# Nanobody variants against a LytR/AlgR family response regulator

Target, a LytR/AlgR family response regulator transcription factor from Ruminococcus sp.: MVLENREQGRISVKLRDVTYIESNSHSIIYHFANNKDTIAVRDSIGEIEEAYRKFDFIRVHKKHIVNLKYVFNISRSNETVIFKSGSELPMSRGYKNAVDDALTEYLRRK

Starting nanobody, numbered sequentially along the chain: DVQLVESGGGLVQPGGSLRLSCAASESISSIKTIAWYRQGPGEQRELVAVILNKGGKAYADSVKGRFTISRDNAKNMVYLLMSNLRPEDTAVYYCNRGGKPPWGQGTQVTVSS

In silico complex, binder last:
């Protein structure tokens, strides 16, 4: 896929390398595996959520979408998504059941 | 910088038990995530168990029910109790805060008959 911003122009990236996506005001920030720098673009988190659902991305927070490929587990009591790297992101209470179901289904298929 | 030092590894027979220790140079009470990782020969380092500062725990499926992570904030210690050990648990084990460098030297666990 190709991402574009004013500072870097057009950047070709592999969606499989994206660990999570976050919203910060008017910017959507793509985070990558293997310590690559983030890429920020102007976009809508709701449209990204719909577009990437078929690639095992799930919304976990009003500001966060995670790639299930990189998820180690969730903690419902701590309201946290834990990545295979050991890093973590908050998960909103309203998303807990949907995230749990999505992770369970993902692990069943893989 | 908080330094985390692993100890307690060794050679054990299949079905045996070991307790790994992770000693911190400073207070761990404010550290959100401390975890145990392992790296077998020719393999990438993998997350084994996580403990959050509010008490939440998570385990890799391969060790669930056999390994228990715990933390003692008063002693600045994190532990990994490993039970019913198997040859595939053979690895260098590391404790770390959220997968961030620097990494310690690790402690070798070898499960062999």
């Amino acid at each position: 896929m190709v991402l574009e911003n004013r500072e870097q122009g057009r950047i070709s990236v592999k969606l499989r390398d994206v660990t999570y996506i976050e919203s910060n005001s008017h910017s959507i920030i793509y985070h990558f595996a293997n310590n690559k720098d983030t890429i920020a673009v102007r976009d809508s988190i709701g449209e990204i959520e719909e577009a990437y659902r078929k690639f095992d991305f799930i919304r976990v927070h009003k500001k966060h979408i995670v790639n299930l490929k990189y998820v180690f587990n969730i903690s419902r009591s701590n309201e946290t998504v834990i990545f295979k790297s050991g890093s973590e992101l908050p998960m909103s209470r309203g998303y807990k059941n949907a995230v749990d179901d999505a992770l369970t289904e993902y692990l069943r298929r893989k | 910088d908080v330094q985390l030092v692993e100890s307690g590894g060794g050679l054990v027979q299949p079905g045996g038990s070991l307790r790994l220790s992770c000693a911190a140079s400073e207070s761990i009470s404010s550290i959100k995530t401390i975890a145990w990782y392992r790296q077998g020969p020719g393999e990438q380092r993998e997350l084994v168990a996580v403990i959050l500062n509010k008490g939440g725990k998570a385990y890799a499926d391969s060790v669930k029910g056999r390994f228990t992570i715990s933390r003692d904030n008063a002693k600045n210690m994190v532990y990994l109790l490993m039970s019913n050990l198997r040859p595939e648990d053979t690895a260098v084990y590391y404790c770390n805060r959220g997968g961030k460098p620097p990494w310690g030297q690790g402690t070798q666990v070898t499960v062999s008959s």

All structures and effects on binding described here were computed, not measured.

Variant 1. Four replacements were made in the nanobody's CDR2: Leu52→Met, Lys54→Thr, Gly56→Lys and Ala58→Thr. On the target, Leu52 had rested against Asn78 and Thr80, Lys54 had grazed Asn78, the Gly56 backbone had hydrogen-bonded to Asn78, and Ala58 had lain against Phe72 and Asn73. The variant scored far below the starting design, which remained the parent. No reliable pose emerged, and the loss could not be assigned to one replacement.

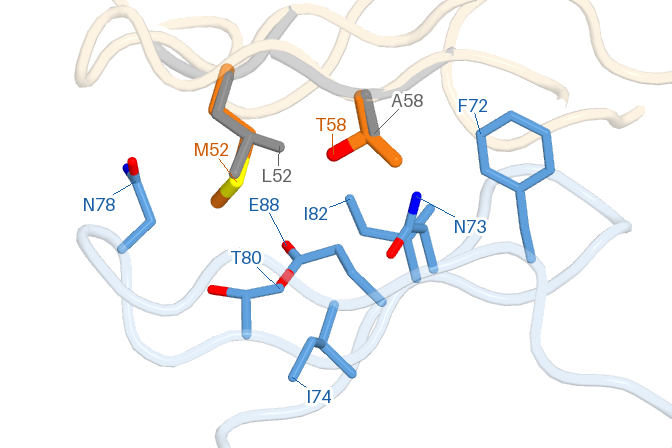
Leu52→Met and Ala58→Thr laid onto the parent's pose near target Phe72, Asn73, Asn78 and Thr80, with old side chains gray, new ones orange and target residues blue. These views use one predicted model apiece and draw its polar contacts as dashes; some don't hold up in repeat predictions, and the text doesn't count them.

Variant 2. Lys32→Arg changed a CDR1 residue that had only brushed target Glu88. Predicted binding was reduced, and the parent was kept. Arginine preserves the positive charge, yet the complex could not be modelled with confidence, so no contacts explained the drop.

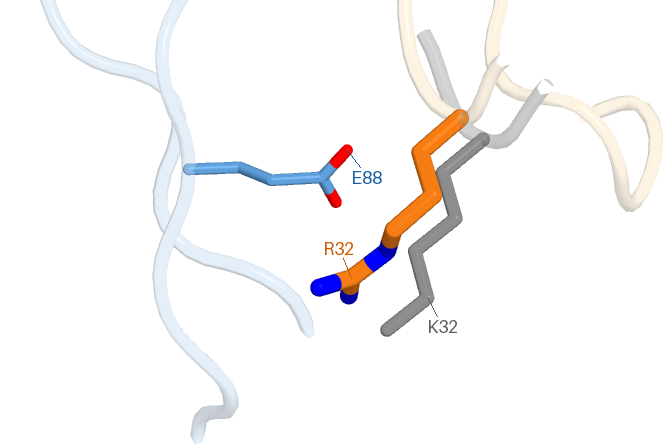
Lys32→Arg beside target Glu88.

Variant 3. Gly56→Glu added a side chain where the backbone alone had bonded to target Asn78. This variant scored above the parent and took its place. Glu56 hydrogen-bonded to target Asn73, Ser75 and Ser77 and leaned on Ser75. A carboxylate can accept several hydrogen bonds, which probably suited this cluster of hydroxyl and amide groups. Elsewhere, binder Lys32 reached target Asn78 and Thr80, while some contacts were lost, including the bond from framework Tyr37 to the backbone of target Ser85.

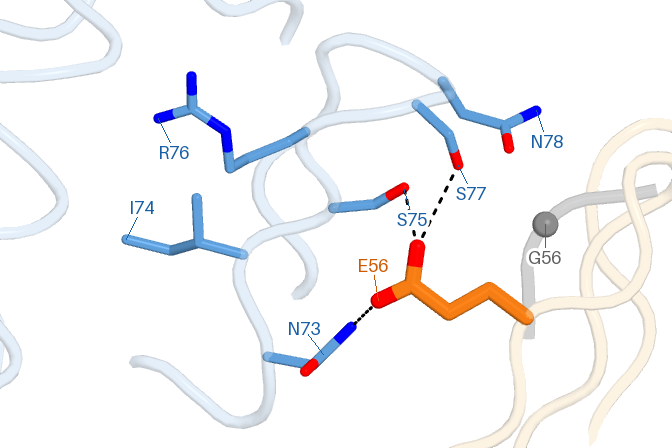
Gly56→Glu among target Asn73, Ser75, Ser77 and Asn78.

Variant 4. Thr33→Asp in CDR1 was combined with Glu56→Met. Thr33 had touched and hydrogen-bonded to target Glu88, and Glu56 had bonded to target Asn73, Ser75 and Ser77. Predicted binding was greatly reduced, and neither replacement was kept. There was no dependable pose. Aspartate may have been repelled by Glu88, and methionine could hardly reproduce the glutamate's bonds, but the two effects were not separated.

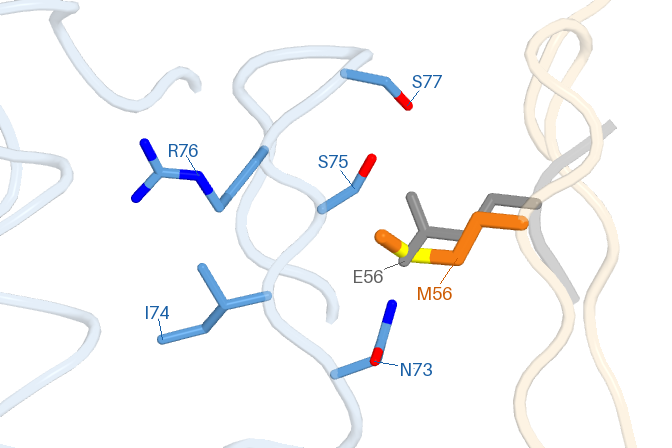
Glu56→Met laid onto the parent's pose near target Asn73, Ser75 and Ser77.

Variant 5. Leu52→Tyr altered a residue that by now sat against target Asn78 and Ile82. Predicted binding improved, making this the new parent. Tyr52 lay across target Ser75 and Asn78 and hydrogen-bonded to Asn73, while framework Leu47 gained contact with target Ile82. Binder Lys32 and Asn53 lost their bonds to target Thr80 and Asn78, respectively. The broad ring probably covered this strand and its adjoining loop better than leucine had.

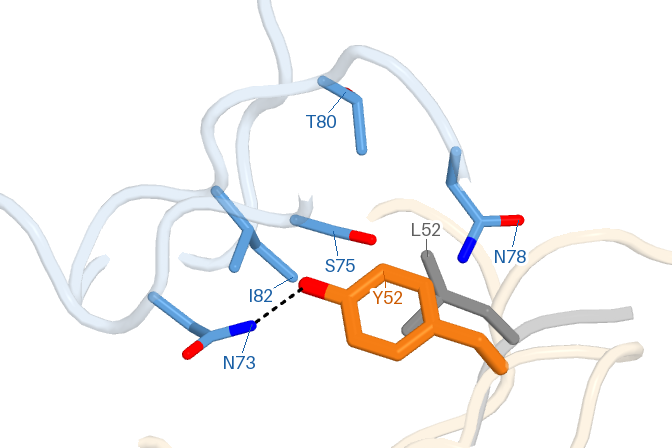
Leu52→Tyr with target Asn73, Ser75, Asn78 and Ile82.

Variant 6. CDR2 received Lys54→Thr, Glu56→Thr, Ala58→Val and Tyr59→Val. Lys54 had skimmed target Ser77 and Asn78, Glu56 had bonded to Asn73, Ser75 and Ser77, Ala58 had rested on Phe72 and Asn73, and Tyr59 had just reached Phe72. The combination scored below the parent and was dropped. Both threonines hydrogen-bonded to target Asn78, and the valines kept their predecessors' contacts. Loss of the glutamate's wider network was a plausible cause, though it was not isolated.

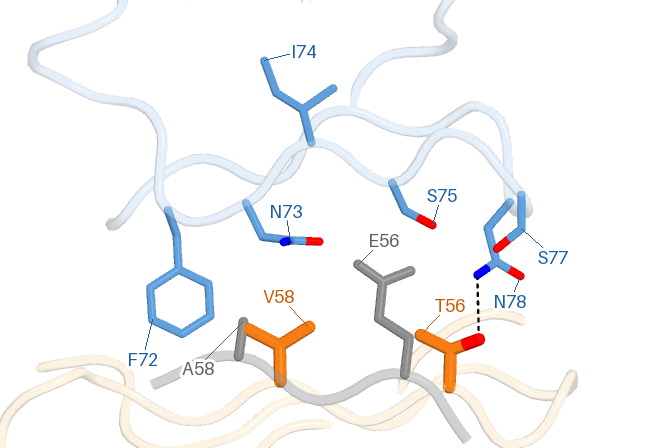
Glu56→Thr and Ala58→Val near target Phe72, Asn73, Ser75, Ser77 and Asn78.

Variant 7. Tyr52→Ile replaced the ring that had covered target Ser75 and Asn78 and bonded to Asn73. The result scored far below the parent, so tyrosine stayed. Ile52 touched only Ser75. Binder Glu56 also lost its bond to target Asn73, and Leu47 came away from target Ile82. A shorter, β-branched side chain apparently could not span the same surface.

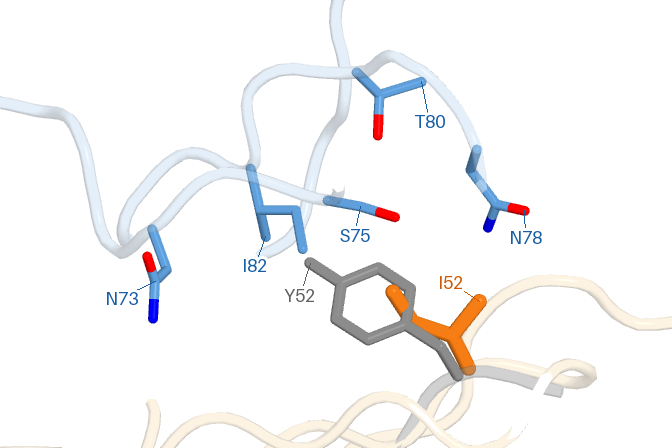
Tyr52→Ile near target Asn73, Ser75 and Asn78.

Variant 8. Lys32→Arg was paired with Lys54→Asn. Lys32 had no lasting target contact in this parent, and Lys54 had only grazed target Ser77 and Asn78. Predicted binding was improved, and both replacements were carried forward. Asn54 hydrogen-bonded to those two loop residues, whereas Arg32 merely brushed target Asn78 and Thr80. Binder Glu56 gave up its bond to target Asn73. A short amide that both donates and accepts hydrogen bonds seemed the likelier source of the gain, but Asn54 was not tested alone.

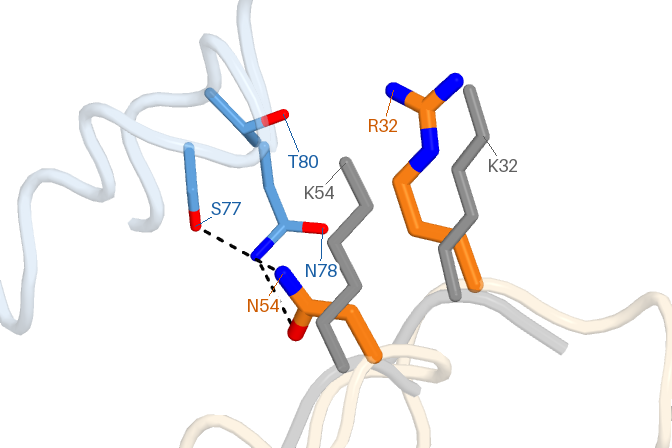
Lys54→Asn and Lys32→Arg with target Ser77, Asn78 and Thr80.

Variant 9. Tyr52→Ile was made in the new parent, where the tyrosine still lay on target Ser75 and Asn78 and bonded to Asn73. Predicted binding again fell sharply, and the parent stood. Ile52 made only glancing contact with target Ser75, Asn78 and Ile82. Binder Glu56 traded its bond to target Asn78 for one to the Arg76 backbone. The added bonds from Asn54 evidently did not make the ring dispensable.

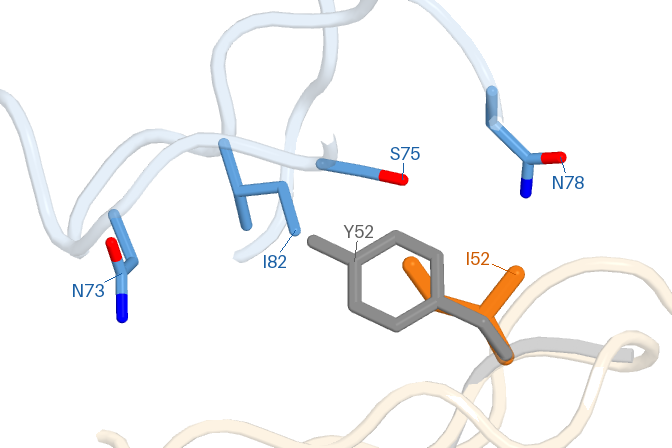
Tyr52→Ile facing target Asn73, Ser75, Asn78 and Ile82.

Variant 10. Tyr52→Ala cut the same side chain, with its contacts to target Asn73, Ser75 and Asn78, back to a methyl group. This scored far below the parent and was discarded. Ala52 scarcely reached Asn78, and binder Asn54 and Glu56 both lost their bonds to that residue. The ring therefore seemed to help position its CDR2 neighbors as well as cover the target.

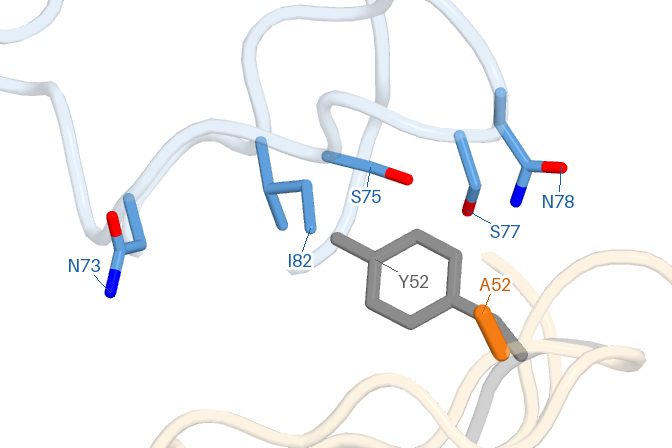
Tyr52→Ala near target Asn73, Ser75, Ser77 and Asn78.

Variant 11. The replacements were Thr33→Leu, Tyr52→Phe, Gly55→Leu and Ala58→His. Thr33 had bonded to target Glu88, Tyr52 had contacted Asn73, Ser75 and Asn78, Ala58 had sat against Phe72 and Asn73, and Gly55 had no steady partner. The variant scored above the parent, and all four were retained. Phe52 covered target Ser75, Asn78, Thr80 and Ile82, and His58 hydrogen-bonded to Asn73 and touched Ile82. Leu33 rested on Glu88 without a hydrogen bond, and Leu55 made no steady contact. Binder Arg32 and Tyr37 bonded to the backbones of target Asn78 and Ser85, respectively. Histidine may have taken over the tyrosine hydroxyl's role while phenylalanine extended the packing, although no single replacement could be credited.

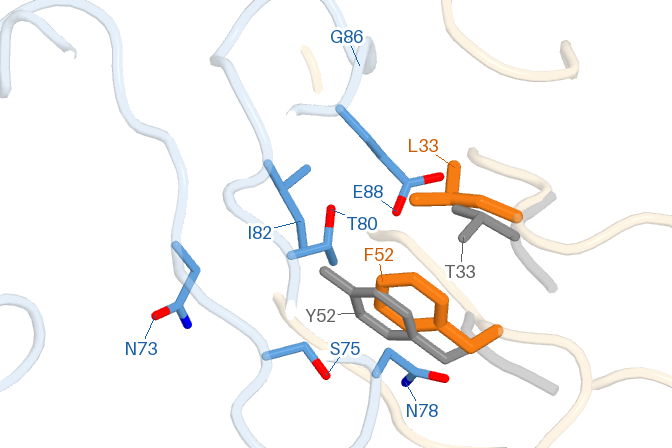
Tyr52→Phe and Thr33→Leu with target Ser75, Asn78, Thr80, Ile82 and Glu88.

Variant 12. Leu33→Met changed the CDR1 residue lying against target Glu88. Predicted binding was essentially unchanged, and leucine was kept. Met33 reached target Ile82 as well as Glu88, but binder Val50 lost contact with target Phe72, and Tyr37 shifted its packing from target Ser85 to Gly86. These small gains and losses may have cancelled out.

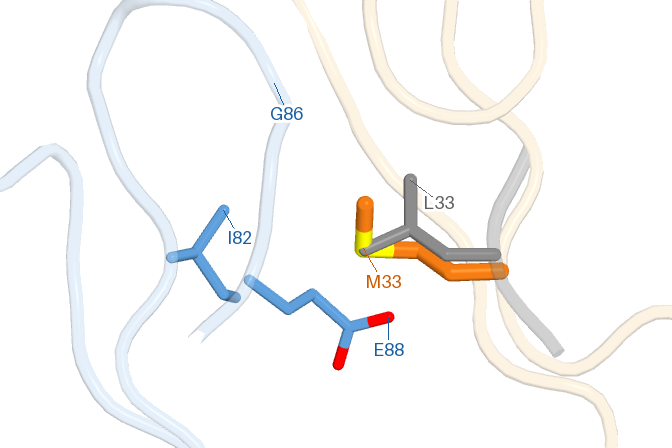
Leu33→Met beside target Ile82 and Glu88.

Variant 13. Phe52→Met, Asn53→Ser, Glu56→Asn and His58→Ala were introduced together. Phe52 had covered target Ser75, Asn78, Thr80 and Ile82, Glu56 had bonded to Ser75, Ser77 and Asn78, and His58 had engaged Asn73 and Ile82. Asn53 had no stable contact. Predicted binding was much reduced, leaving the parent in place. The variant could not be placed on the target with confidence. Changing three contact residues at once, including the ring at 52, probably removed too much of the interface.

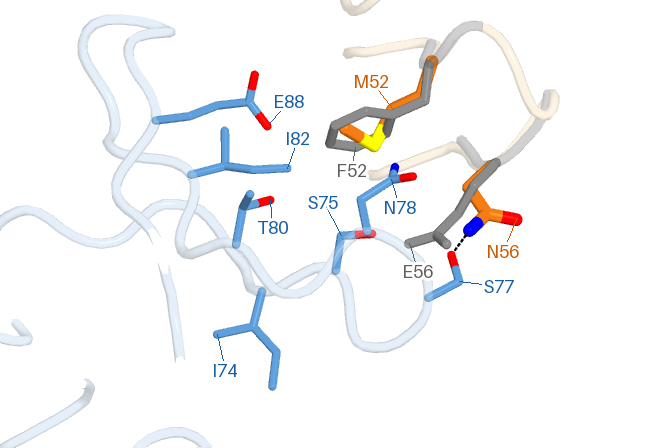
Phe52→Met and Glu56→Asn near target Ser75, Ser77, Asn78, Thr80 and Ile82.

Variant 14. Val50→Asn and Phe52→Leu in CDR2 accompanied Gly98→Pro and Gly99→Glu in CDR3. Val50 had nestled against target Phe72 and Ile82, Phe52 had spanned Ser75, Asn78, Thr80 and Ile82, and the glycines had lightly touched the area around Ser85. This variant scored far below the parent and was set aside. It had no trustworthy pose. A polar amide on a hydrophobic patch, loss of the ring or a stiffer CDR3 could each have contributed.

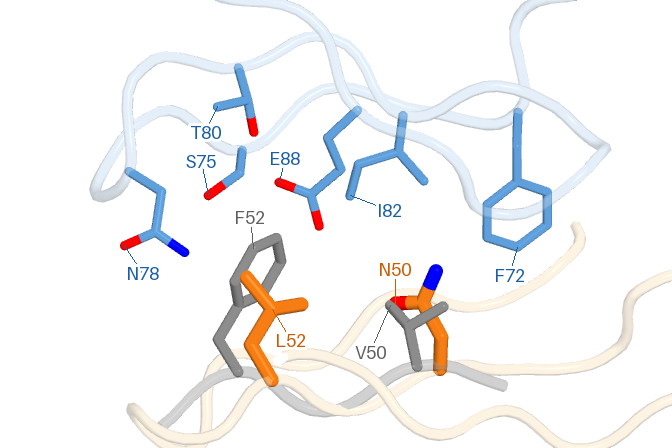
Phe52→Leu and Val50→Asn near target Phe72, Ser75, Asn78, Thr80 and Ile82.

Variant 15. Ser29→Ala in CDR1 was combined with Asn54→Asp, Leu55→Gly and Glu56→Asn. Asn54 had bonded to target Ser77 and Asn78, and Glu56 to both of these and Ser75. Ser29 and Leu55 had no steady partners. Predicted binding was reduced, so the parent was retained. Asn56 kept all three hydrogen-bond partners, but Asp54 held only Asn78. Aspartate lacks the amide's donor group, which may have mattered, though the contacts did not settle the cause.

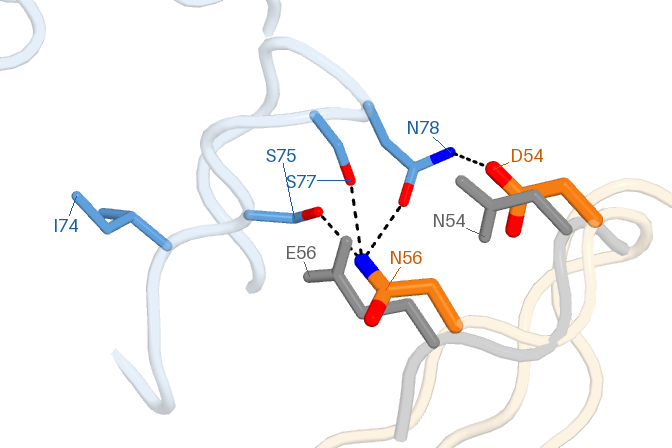
Glu56→Asn and Asn54→Asp with target Ser75, Ser77 and Asn78.

Variant 16. Glu56→Leu changed only the side chain bonded to target Ser75, Ser77 and Asn78. The variant scored far below the parent and was not kept. No credible pose was obtained. Leucine cannot form side-chain hydrogen bonds, so the likely reason was a nonpolar group facing a polar patch.

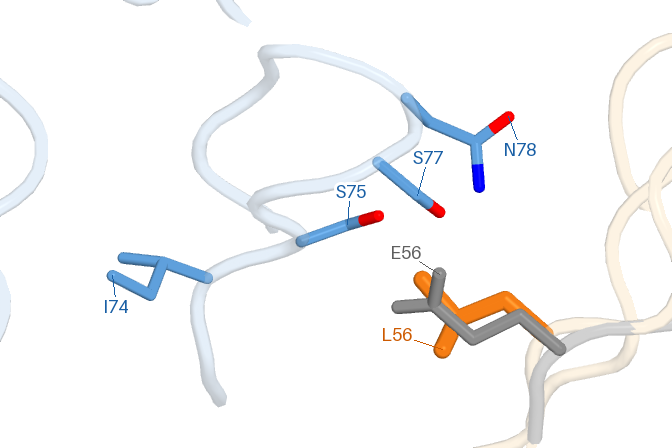
Glu56→Leu laid onto the parent's pose near target Ser75, Ser77 and Asn78.

Variant 11 was the best overall, scoring far above the starting design with a confidently modelled interface. It carried Lys32→Arg, Thr33→Leu, Leu52→Phe, Lys54→Asn, Gly55→Leu, Gly56→Glu and Ala58→His. In its final model, Arg32 also formed a salt bridge with target Glu88.

Final nanobody: DVQLVESGGGLVQPGGSLRLSCAASESISSIRLIAWYRQGPGEQRELVAVIFNNLEKHYADSVKGRFTISRDNAKNMVYLLMSNLRPEDTAVYYCNRGGKPPWGQGTQVTVSS

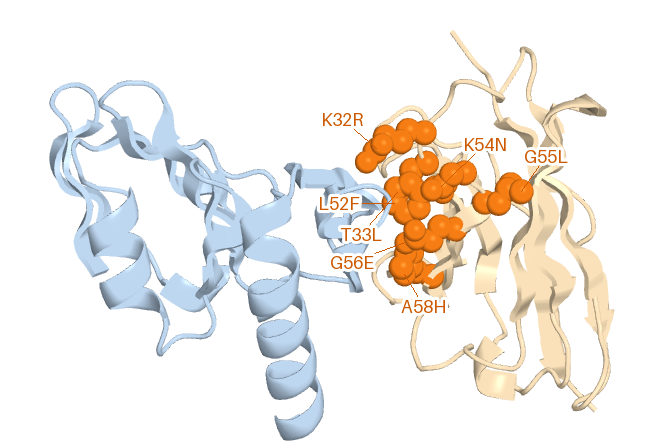
The final complex, with the target pale blue, the nanobody pale orange and side chains that differ from the start shown as orange spheres.

The predictions favored an interface carried mainly by CDR2. The clearest preferences were an aromatic ring at binder position 52, lying over target Ser75 and Asn78, and glutamate at 56, bonding to the same polar stretch. Asn54 against target Ser77 and Asn78, and His58 against target Asn73, added hydrogen bonds, though both arrived with other replacements. Binder Leu47, Val50 and Ala60 provided nonpolar cover around target Phe72, and Tyr37 held the target's Ser85 backbone. Beside target Glu88, leucine and methionine served about equally at 33, while arginine at 32 was unfavorable alone in the starting design and was retained only in combination. The predictions argued most directly against isoleucine or alanine at 52 and leucine at 56. With less certainty, they also disfavored aspartate at 33 or 54 and a polar side chain at 50.